The binder covered a patch of β-strands and adjoining loops on a DUF1573 domain-containing protein from Butyricimonas, where a tyrosine lay among lysines and smaller polar side chains. All structures and outcomes below were computed, with each effect read from a predicted interface score and none confirmed by experiment.

Target sequence, possibly one domain of the protein: MKLSISYIIILMQCYFLCSCDYIQKKQITTNSQESIPISNLKWKNKIYDFQKVRQDTIITARYTFYNTGDKDLIIQYVNPDCNCTTYQLSKKMIPVNDSAYIELSLNTKNKIGKQHLYTTIKANTKAQMYKLILKGYVEHH

Starting nanobody (VHH): QVQLQESGGGLVQAGGSLRLSCAASGSNFSTALMGWYRQAPGKQREFVAISFGRKLDYAGSVKGRFTISRDNAKNTVYLQMNSLEPEDTAVYYCNVLRRASEYWGQGTQVTVSA

Structure prediction before any mutation:
Amino acid sequence: MKLSISYIIILMQCYFLCSCDYIQKKQITTNSQESIPISNLKWKNKIYDFQKVRQDTIITARYTFYNTGDKDLIIQYVNPDCNCTTYQLSKKMIPVNDSAYIELSLNTKNKIGKQHLYTTIKANTKAQMYKLILKGYVEHH
Amino acid sequence: QVQLQESGGGLVQAGGSLRLSCAASGSNFSTALMGWYRQAPGKQREFVAISFGRKLDYAGSVKGRFTISRDNAKNTVYLQMNSLEPEDTAVYYCNVLRRASEYWGQGTQVTVSA
């Protein structure tokens, strides 16, 4: 009795296709409709002005915020507009009535003159997106 | 709608004191974020003080001189301003945030003469 290689290949592809459909369905479901409950955020400050510094100074700026909603506040991402800025986030999930901060660090090694840098924040709030501003002047070393 | 009324501003000599009040009309604000911001001519509005839950927070430039407090029975937040400096001259705004709604007062002028 000869089993056709064509039937074996078809059965294996059906198995593979079913697995792909399951994975795709799970991925689509996760991406399309699962929403995080909406909370609310109050920034203490969105602008940090370091005034004037000499080149090669590391600027550290803290942006404090409060969960003023009735759900957990979730910082979904933090995106500085250049590689010269790094960040630390004190908490990713902020309980109701609590506070947190984002700390930006700017390396001025390759910076001269007026600076006006943005960092984008996404959170589970009605506004969703926020811009933090880091500004000042870098003097020649 | 919620209305905020600031009072207690005015003209004072350097070294003097003022007490700002902000009364919120409407329902209970005991769980609200209440605070003070200020704006000097030609500058952006800046943070002064916040009261939220058990947290009190102050701008570095006013810490030790200004004290925020609140009377929840009166829906009122206060800013005690001591050792005033000419640099404190600004319009002071009351800010209240409750249940995702943000409210601002119309502002009260504080002028500190040298």
């Amino acid at each position: 009795m000869k089993l056709s290689i064509s039937y074996i290949i078809i059965l294996m592809q059906c198995y593979f296709l079913c697995s792909c459909d399951y994975i795709q369905k799970k991925q689509i479901t996760t991406n399309s409709q699962e929403s995080i409950p909406i909370s609310n955020l109050k920034w203490k400050n969105k602008i940090y002005d370091f005034q004037k510094v000499r080149q090669d100074t590391i600027i550290t700026a803290r942006y404090t915020f409060y969960n003023t909603g009735d759900k957990d506040l979730i910082i979904q991402y933090v995106n500085p507009d250049c590689n010269c800025t790094t960040y630390q986030l004190s908490k990713k999930m902020i309980p109701v009535n609590d506070s947190a901060y984002i700390e930006l660090s700017l390396n001025t090694k390759n910076k001269i003159g007026k600076q006006h840098l943005y960092t984008t924040i996404k959170a589970n709030t009605k506004a969703q997106m926020y811009k933090l501003i880091l500004k000042g002047y870098v003097e020649h070393h | 709608q919620v209305q905020l009324q600031e009072s207690g501003g005015g003209l004072v000599q350097a070294g003097g004191s003022l007490r700002l009040s902000c009364a919120a009309s409407g329902s209970n604000f005991s769980t609200a974020l209440m605070g003070w911001y200020r704006q000097a001519p030609g500058k952006q509005r800046e943070f002064v003080a916040i009261s939220f839950g058990r947290k009190l927070d102050y701008a570095g430039s006013v810490k030790g001189r200004f004290t925020i407090s609140r009377d929840n029975a009166k829906n009122t937040v206060y800013l005690q301003m001591n050792s005033l400096e000419p640099e404190d001259t600004a319009v002071y705004y009351c800010n209240v945030l409750r249940r995702a709604s943000e409210y601002w007062g119309q502002g009260t002028q504080v002028t500190v003469s040298a």

Numbering is sequential along each chain and follows no antibody scheme. Residues belong to the binder unless assigned to the target.

At the start, L33 in CDR1 and I50 and F52 in CDR2 gathered around target Y66. Target K42 lay against L33, framework Y37 and CDR3 L97, with a hydrogen bond to N95 and a salt bridge to E102. Further salt bridges joined D57 to target K44 and K55 to target D98. Each candidate was made from and compared with the incumbent, the best design so far.

## Candidate 1

L33I+F52R+A100I scored far below the starting design. L33 had touched target K42, Y66 and T68, F52 had covered target Y66, N67, T68 and N97, and A100 in CDR3 had met target N40. No reliable pose emerged, so the new contacts were unknown. Exchanging a packed aromatic ring for a flexible cation may have contributed.

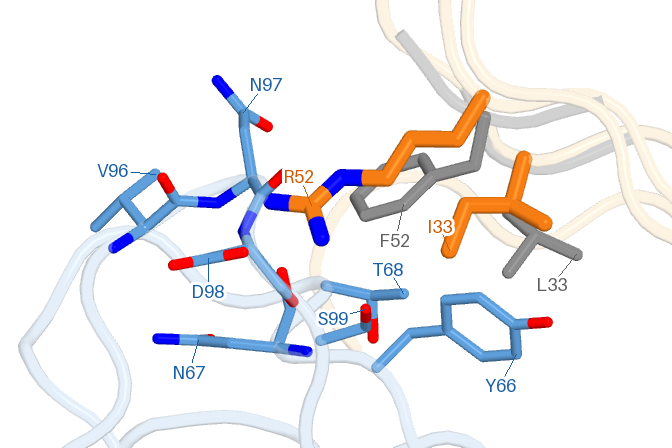
F52R+L33I laid onto the incumbent's pose near target Y66, T68 and N97, with old side chains gray, new ones orange and target residues blue. Throughout, dashed lines are the polar contacts of just the one model drawn; the discussion ignores those that don't recur across predictions.

## Candidate 2

F52G+D57G was far inferior by the score and could not be placed with confidence. The two CDR2 glycines removed both the ring lying against target Y66 and the carboxylate that bonded to target K44 and Y66. Lost contacts and a looser backbone were both plausible causes.

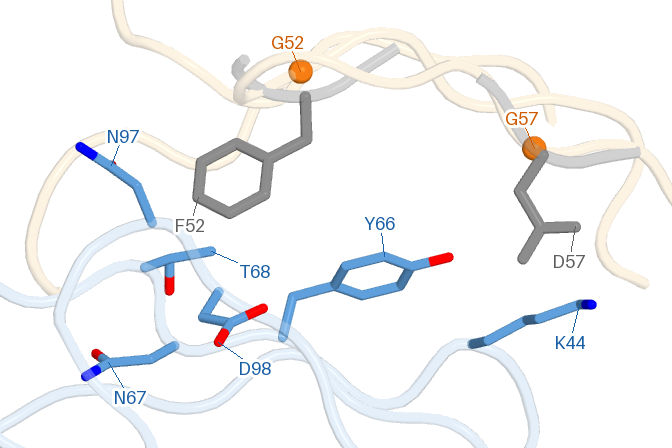
F52G+D57G laid onto the incumbent's pose beside target K44, Y66 and N97.

## Candidate 3

With K55I+Y58L, the modelled interface improved, and both CDR2 mutations were carried forward. I55 gave up the lysine's salt bridge to target D98, but still rested against target D98 and S99 and now also reached target Y66. Y58 had only grazed target K44, and L58 made no lasting contact. In CDR3, R99 gained a backbone hydrogen bond to target N40, while A100 largely lost touch with that residue.

Extra nonpolar contact with the tyrosine may have outweighed the salt bridge, since ion pairs near solvent often contribute little. Neither mutation was tested alone, however.

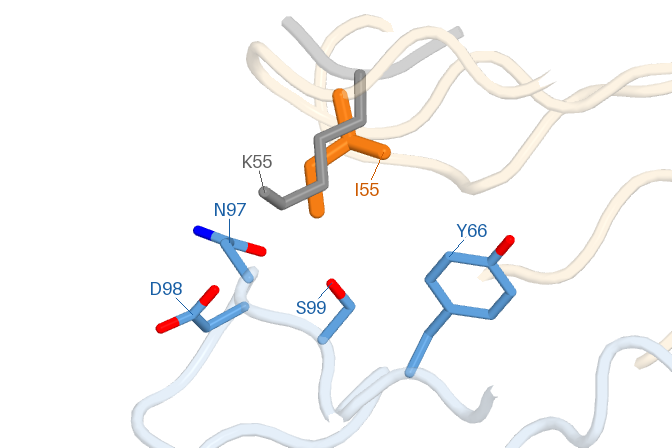
K55I with target Y66, D98 and S99.

## Candidate 4

F52H+D57V+A100Y scored far below the new incumbent, and its placement was uncertain. Histidine offered a smaller, more polar ring to the site beside target Y66. Valine could reproduce neither D57's salt bridge to target K44 nor its hydrogen bond to target Y66. The effect of enlarging A100, which had only brushed target N40, could not be separated from these changes.

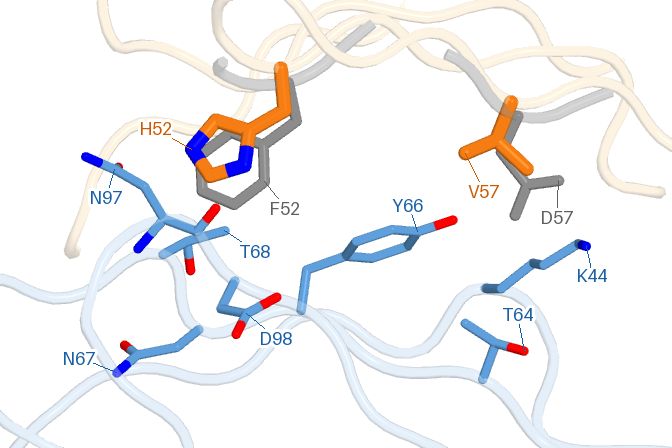
F52H+D57V superimposed on the incumbent's pose near target K44, T64 and Y66.

## Candidate 5

The modelled interface deteriorated sharply with I50P+F52W, leaving no dependable pose. Both original side chains had leaned on target Y66. Proline may have distorted the backbone at the start of CDR2, and the larger indole may have fitted poorly in the phenyl ring's place.

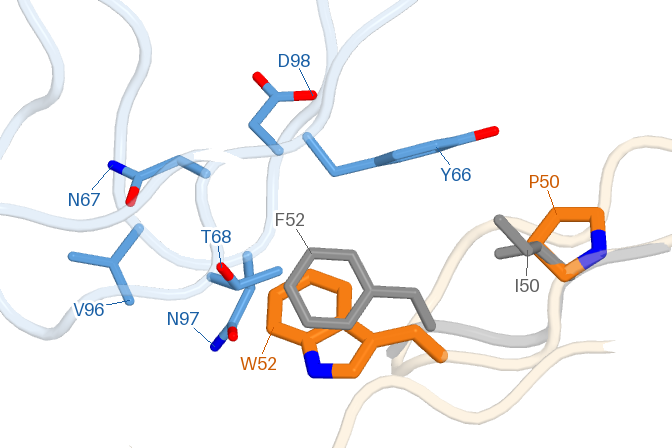
F52W+I50P laid onto the incumbent's pose beside target Y66, N67 and N97.

## Candidate 6

F52Y+I55Y proved far inferior by the score. F52 and I55 had both touched target Y66, but the prediction gave no trustworthy position for their replacements. The added hydroxyl at 52 may have lacked a partner, or a second ring at 55 may have crowded the site.

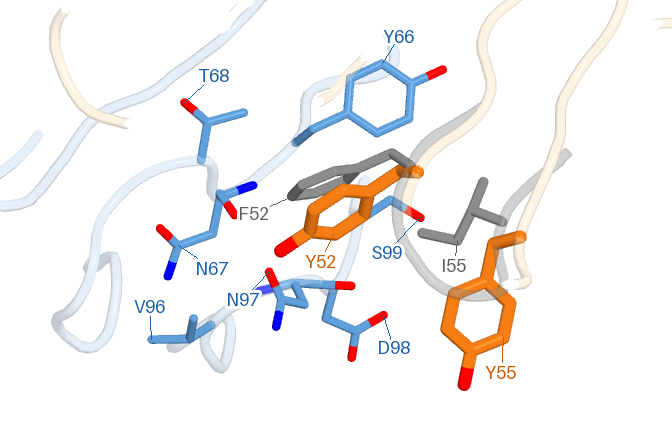
F52Y+I55Y overlaid on the incumbent's pose with target Y66, N97, D98 and S99.

## Candidate 7

L97V+R99G+A100L scored far above the incumbent, and all three CDR3 mutations were carried forward. V97 kept the leucine's contacts with target K42 and T68, and G99 kept the backbone hydrogen bond to target N40. L100 settled against target N40, which alanine had scarcely reached.

The longer side chain at 100 plausibly filled space at this edge of the site. Glycine may also have eased the loop's conformation while removing a positive charge near a lysine-bearing surface. The gain could be credited only to the three mutations together.

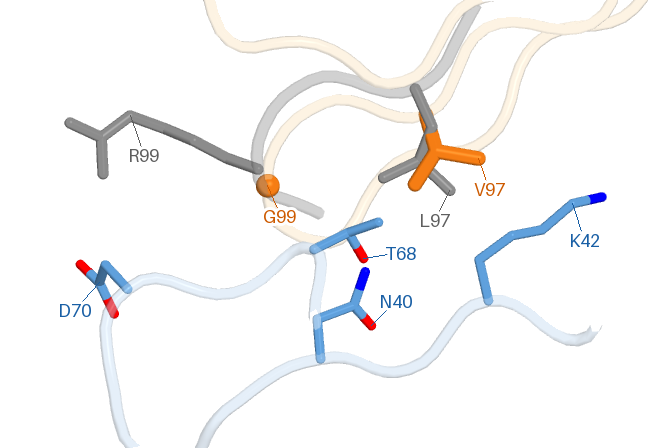
L97V+R99G with target N40, K42 and T68.

## Candidate 8

With I50N+F52V+L100E, the modelled interface deteriorated greatly. N50 still touched target Y66, while V52 retained target Y66 and N97 but lost target N67 and T68. E100 left target N40 for a salt bridge with target K126, and G99 gained a hydrogen bond between its backbone and that of target T68.

Elsewhere, I55 lost contact with target Y66, and the hydrogen bonds from Y37 to the target K44 backbone and from N95 to target K42 disappeared. The new polar contacts apparently could not offset a poorer fit at the centre.

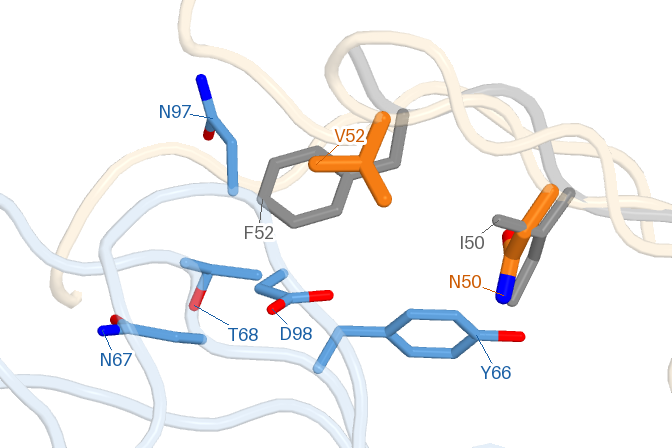
F52V+I50N with target Y66, N67, T68 and N97.

## Candidate 9

I50M+V97Y+L100T was far inferior by the score, with no well-defined pose. Tyrosine may have been too bulky for the place V97 held against target K42 and T68. Methionine also added flexibility at a position facing target Y66, and threonine shortened the side chain that had reached target N40.

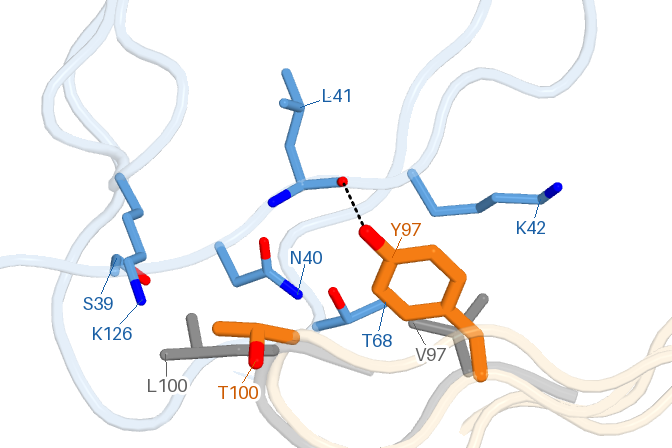
V97Y+L100T with target N40, K42, T68 and K126.

## Candidate 10

L33I+F52W+N95F scored far below the incumbent, and its contacts could not be established. Phenylalanine at 95 could not accept the hydrogen bond that asparagine had received from target K42. Branching at 33 and a larger ring at 52 may also have disturbed the fit around target Y66.

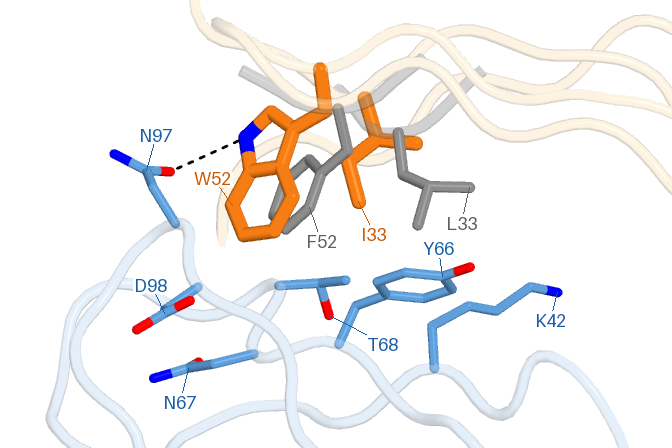
F52W+L33I with target K42, Y66 and T68.

## Candidate 11

L33D+D57E+G99T made the modelled interface deteriorate severely, and no credible pose remained. Aspartate put a charge where leucine had nestled among target K42, Y66 and T68. Glutamate kept the charge at 57 but altered its reach toward target K44 and Y66. Threonine may have constrained the backbone that had bonded to target N40.

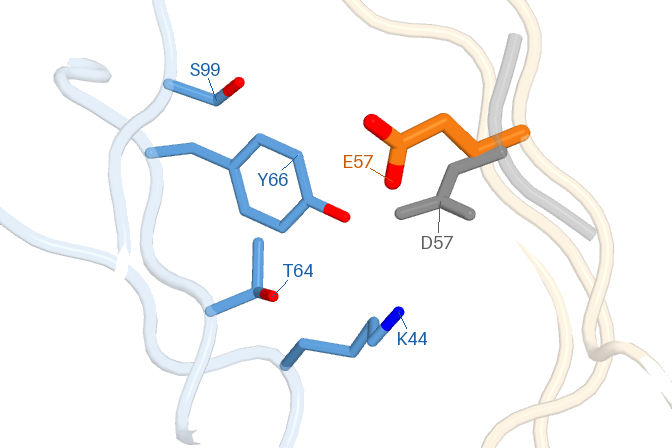
D57E laid onto the incumbent's pose near target K44, T64 and Y66.

## Candidate 12

L33D+F52L scored far below the incumbent and was not reliably positioned. Both original residues had touched target Y66 and T68. Burying a carboxylate was probably costly even with target K42 nearby, and leucine, although hydrophobic, lacked phenylalanine's broad, flat face.

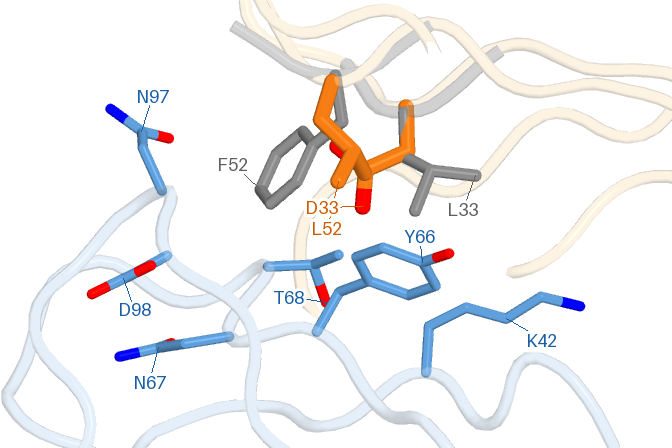
F52L+L33D superimposed on the incumbent's pose beside target K42, Y66 and T68.

## Candidate 13

F52G+V97I was far inferior by the score, and its binding geometry was unresolved. Isoleucine added just one carbon at a position facing target K42 and T68, where both leucine and valine had fitted. Removal of the ring spanning target Y66, N67, T68 and N97 was therefore the likelier cause.

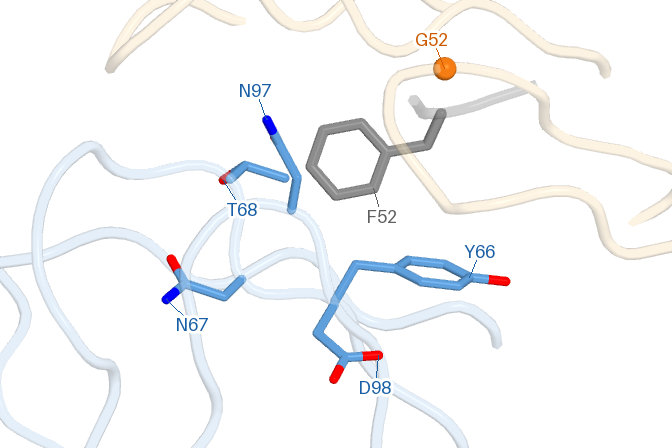
F52G with target Y66, N67, T68 and N97.

## Candidate 14

The modelled interface deteriorated steeply with L33E+I50V+G99S. Although F52 was retained, no convincing pose was found. Possible causes were a charge in leucine's place between target K42 and Y66, a shorter reach from 50 toward target Y66, and reduced backbone freedom beside target N40.

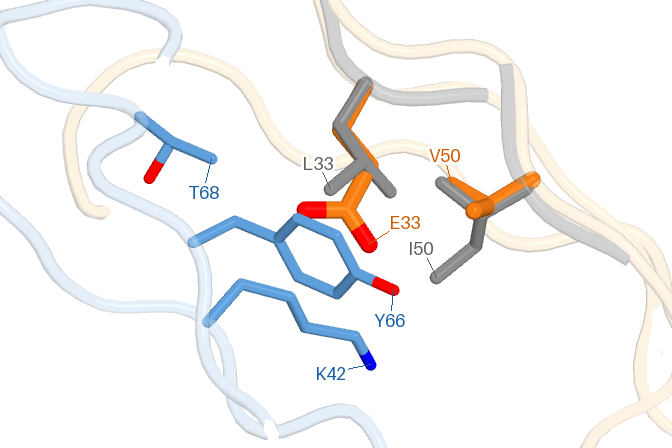
L33E+I50V overlaid on the incumbent's pose with target K42, Y66 and T68.

## Candidate 15

F52W+N95R+L100I scored far below the incumbent, with an uncertain placement. Arginine replaced a hydrogen-bond partner of target K42 with a like charge, which may have repelled it. The larger ring near target Y66 and the altered branching near target N40 could also have contributed.

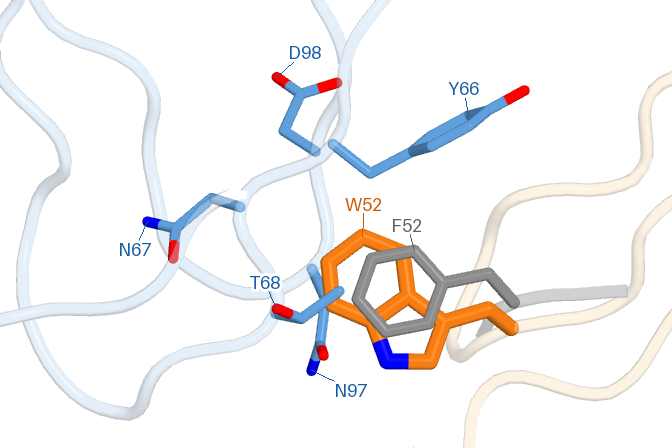
F52W with target Y66, N67, T68 and N97.

## Final design and preferences of the site

Candidate 7 was the best design overall. It carried K55I+Y58L+L97V+R99G+A100L, scored far above the start and had a confidently predicted interface.

Final sequence: QVQLQESGGGLVQAGGSLRLSCAASGSNFSTALMGWYRQAPGKQREFVAISFGRILDLAGSVKGRFTISRDNAKNTVYLQMNSLEPEDTAVYYCNVVRGLSEYWGQGTQVTVSA

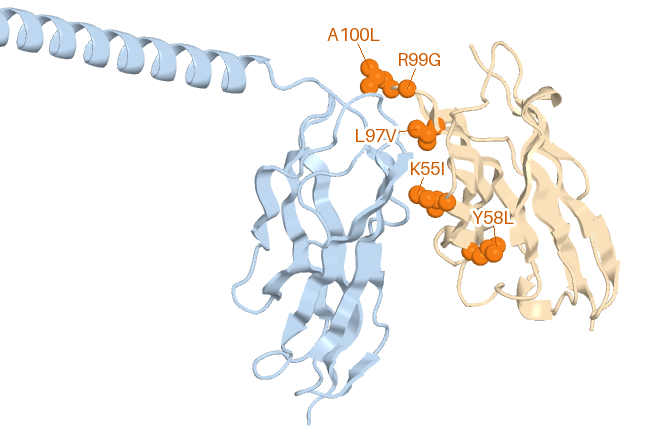
The whole final complex, with the target pale blue, the binder pale orange and side chains that differ from the start as orange spheres.

The predictions favored a nonpolar cluster around target Y66, formed by L33, I50, F52 and I55, with polar partners for the neighbouring lysines. Target K42 bonded to N95 and E102 while resting against L33, Y37 and V97. Target K44 paired with D57, lay against framework F47 and formed a backbone hydrogen bond with Y37. In CDR3, the preferred combination was a compact aliphatic residue at 97, with glycine at 99 and leucine at 100 meeting target N40.

Every candidate that replaced F52, even with another aromatic residue, scored far lower, as did all that altered L33, I50, D57 or N95. These mutations always came with others, so their individual costs remained inferences. Within that limit, the predictions favored keeping phenylalanine at 52, aspartate at 57 and a small hydrogen-bond acceptor at 95. They argued against charged or reshaped side chains at 33, 50 and 52, and against added bulk or positive charge beside target K42.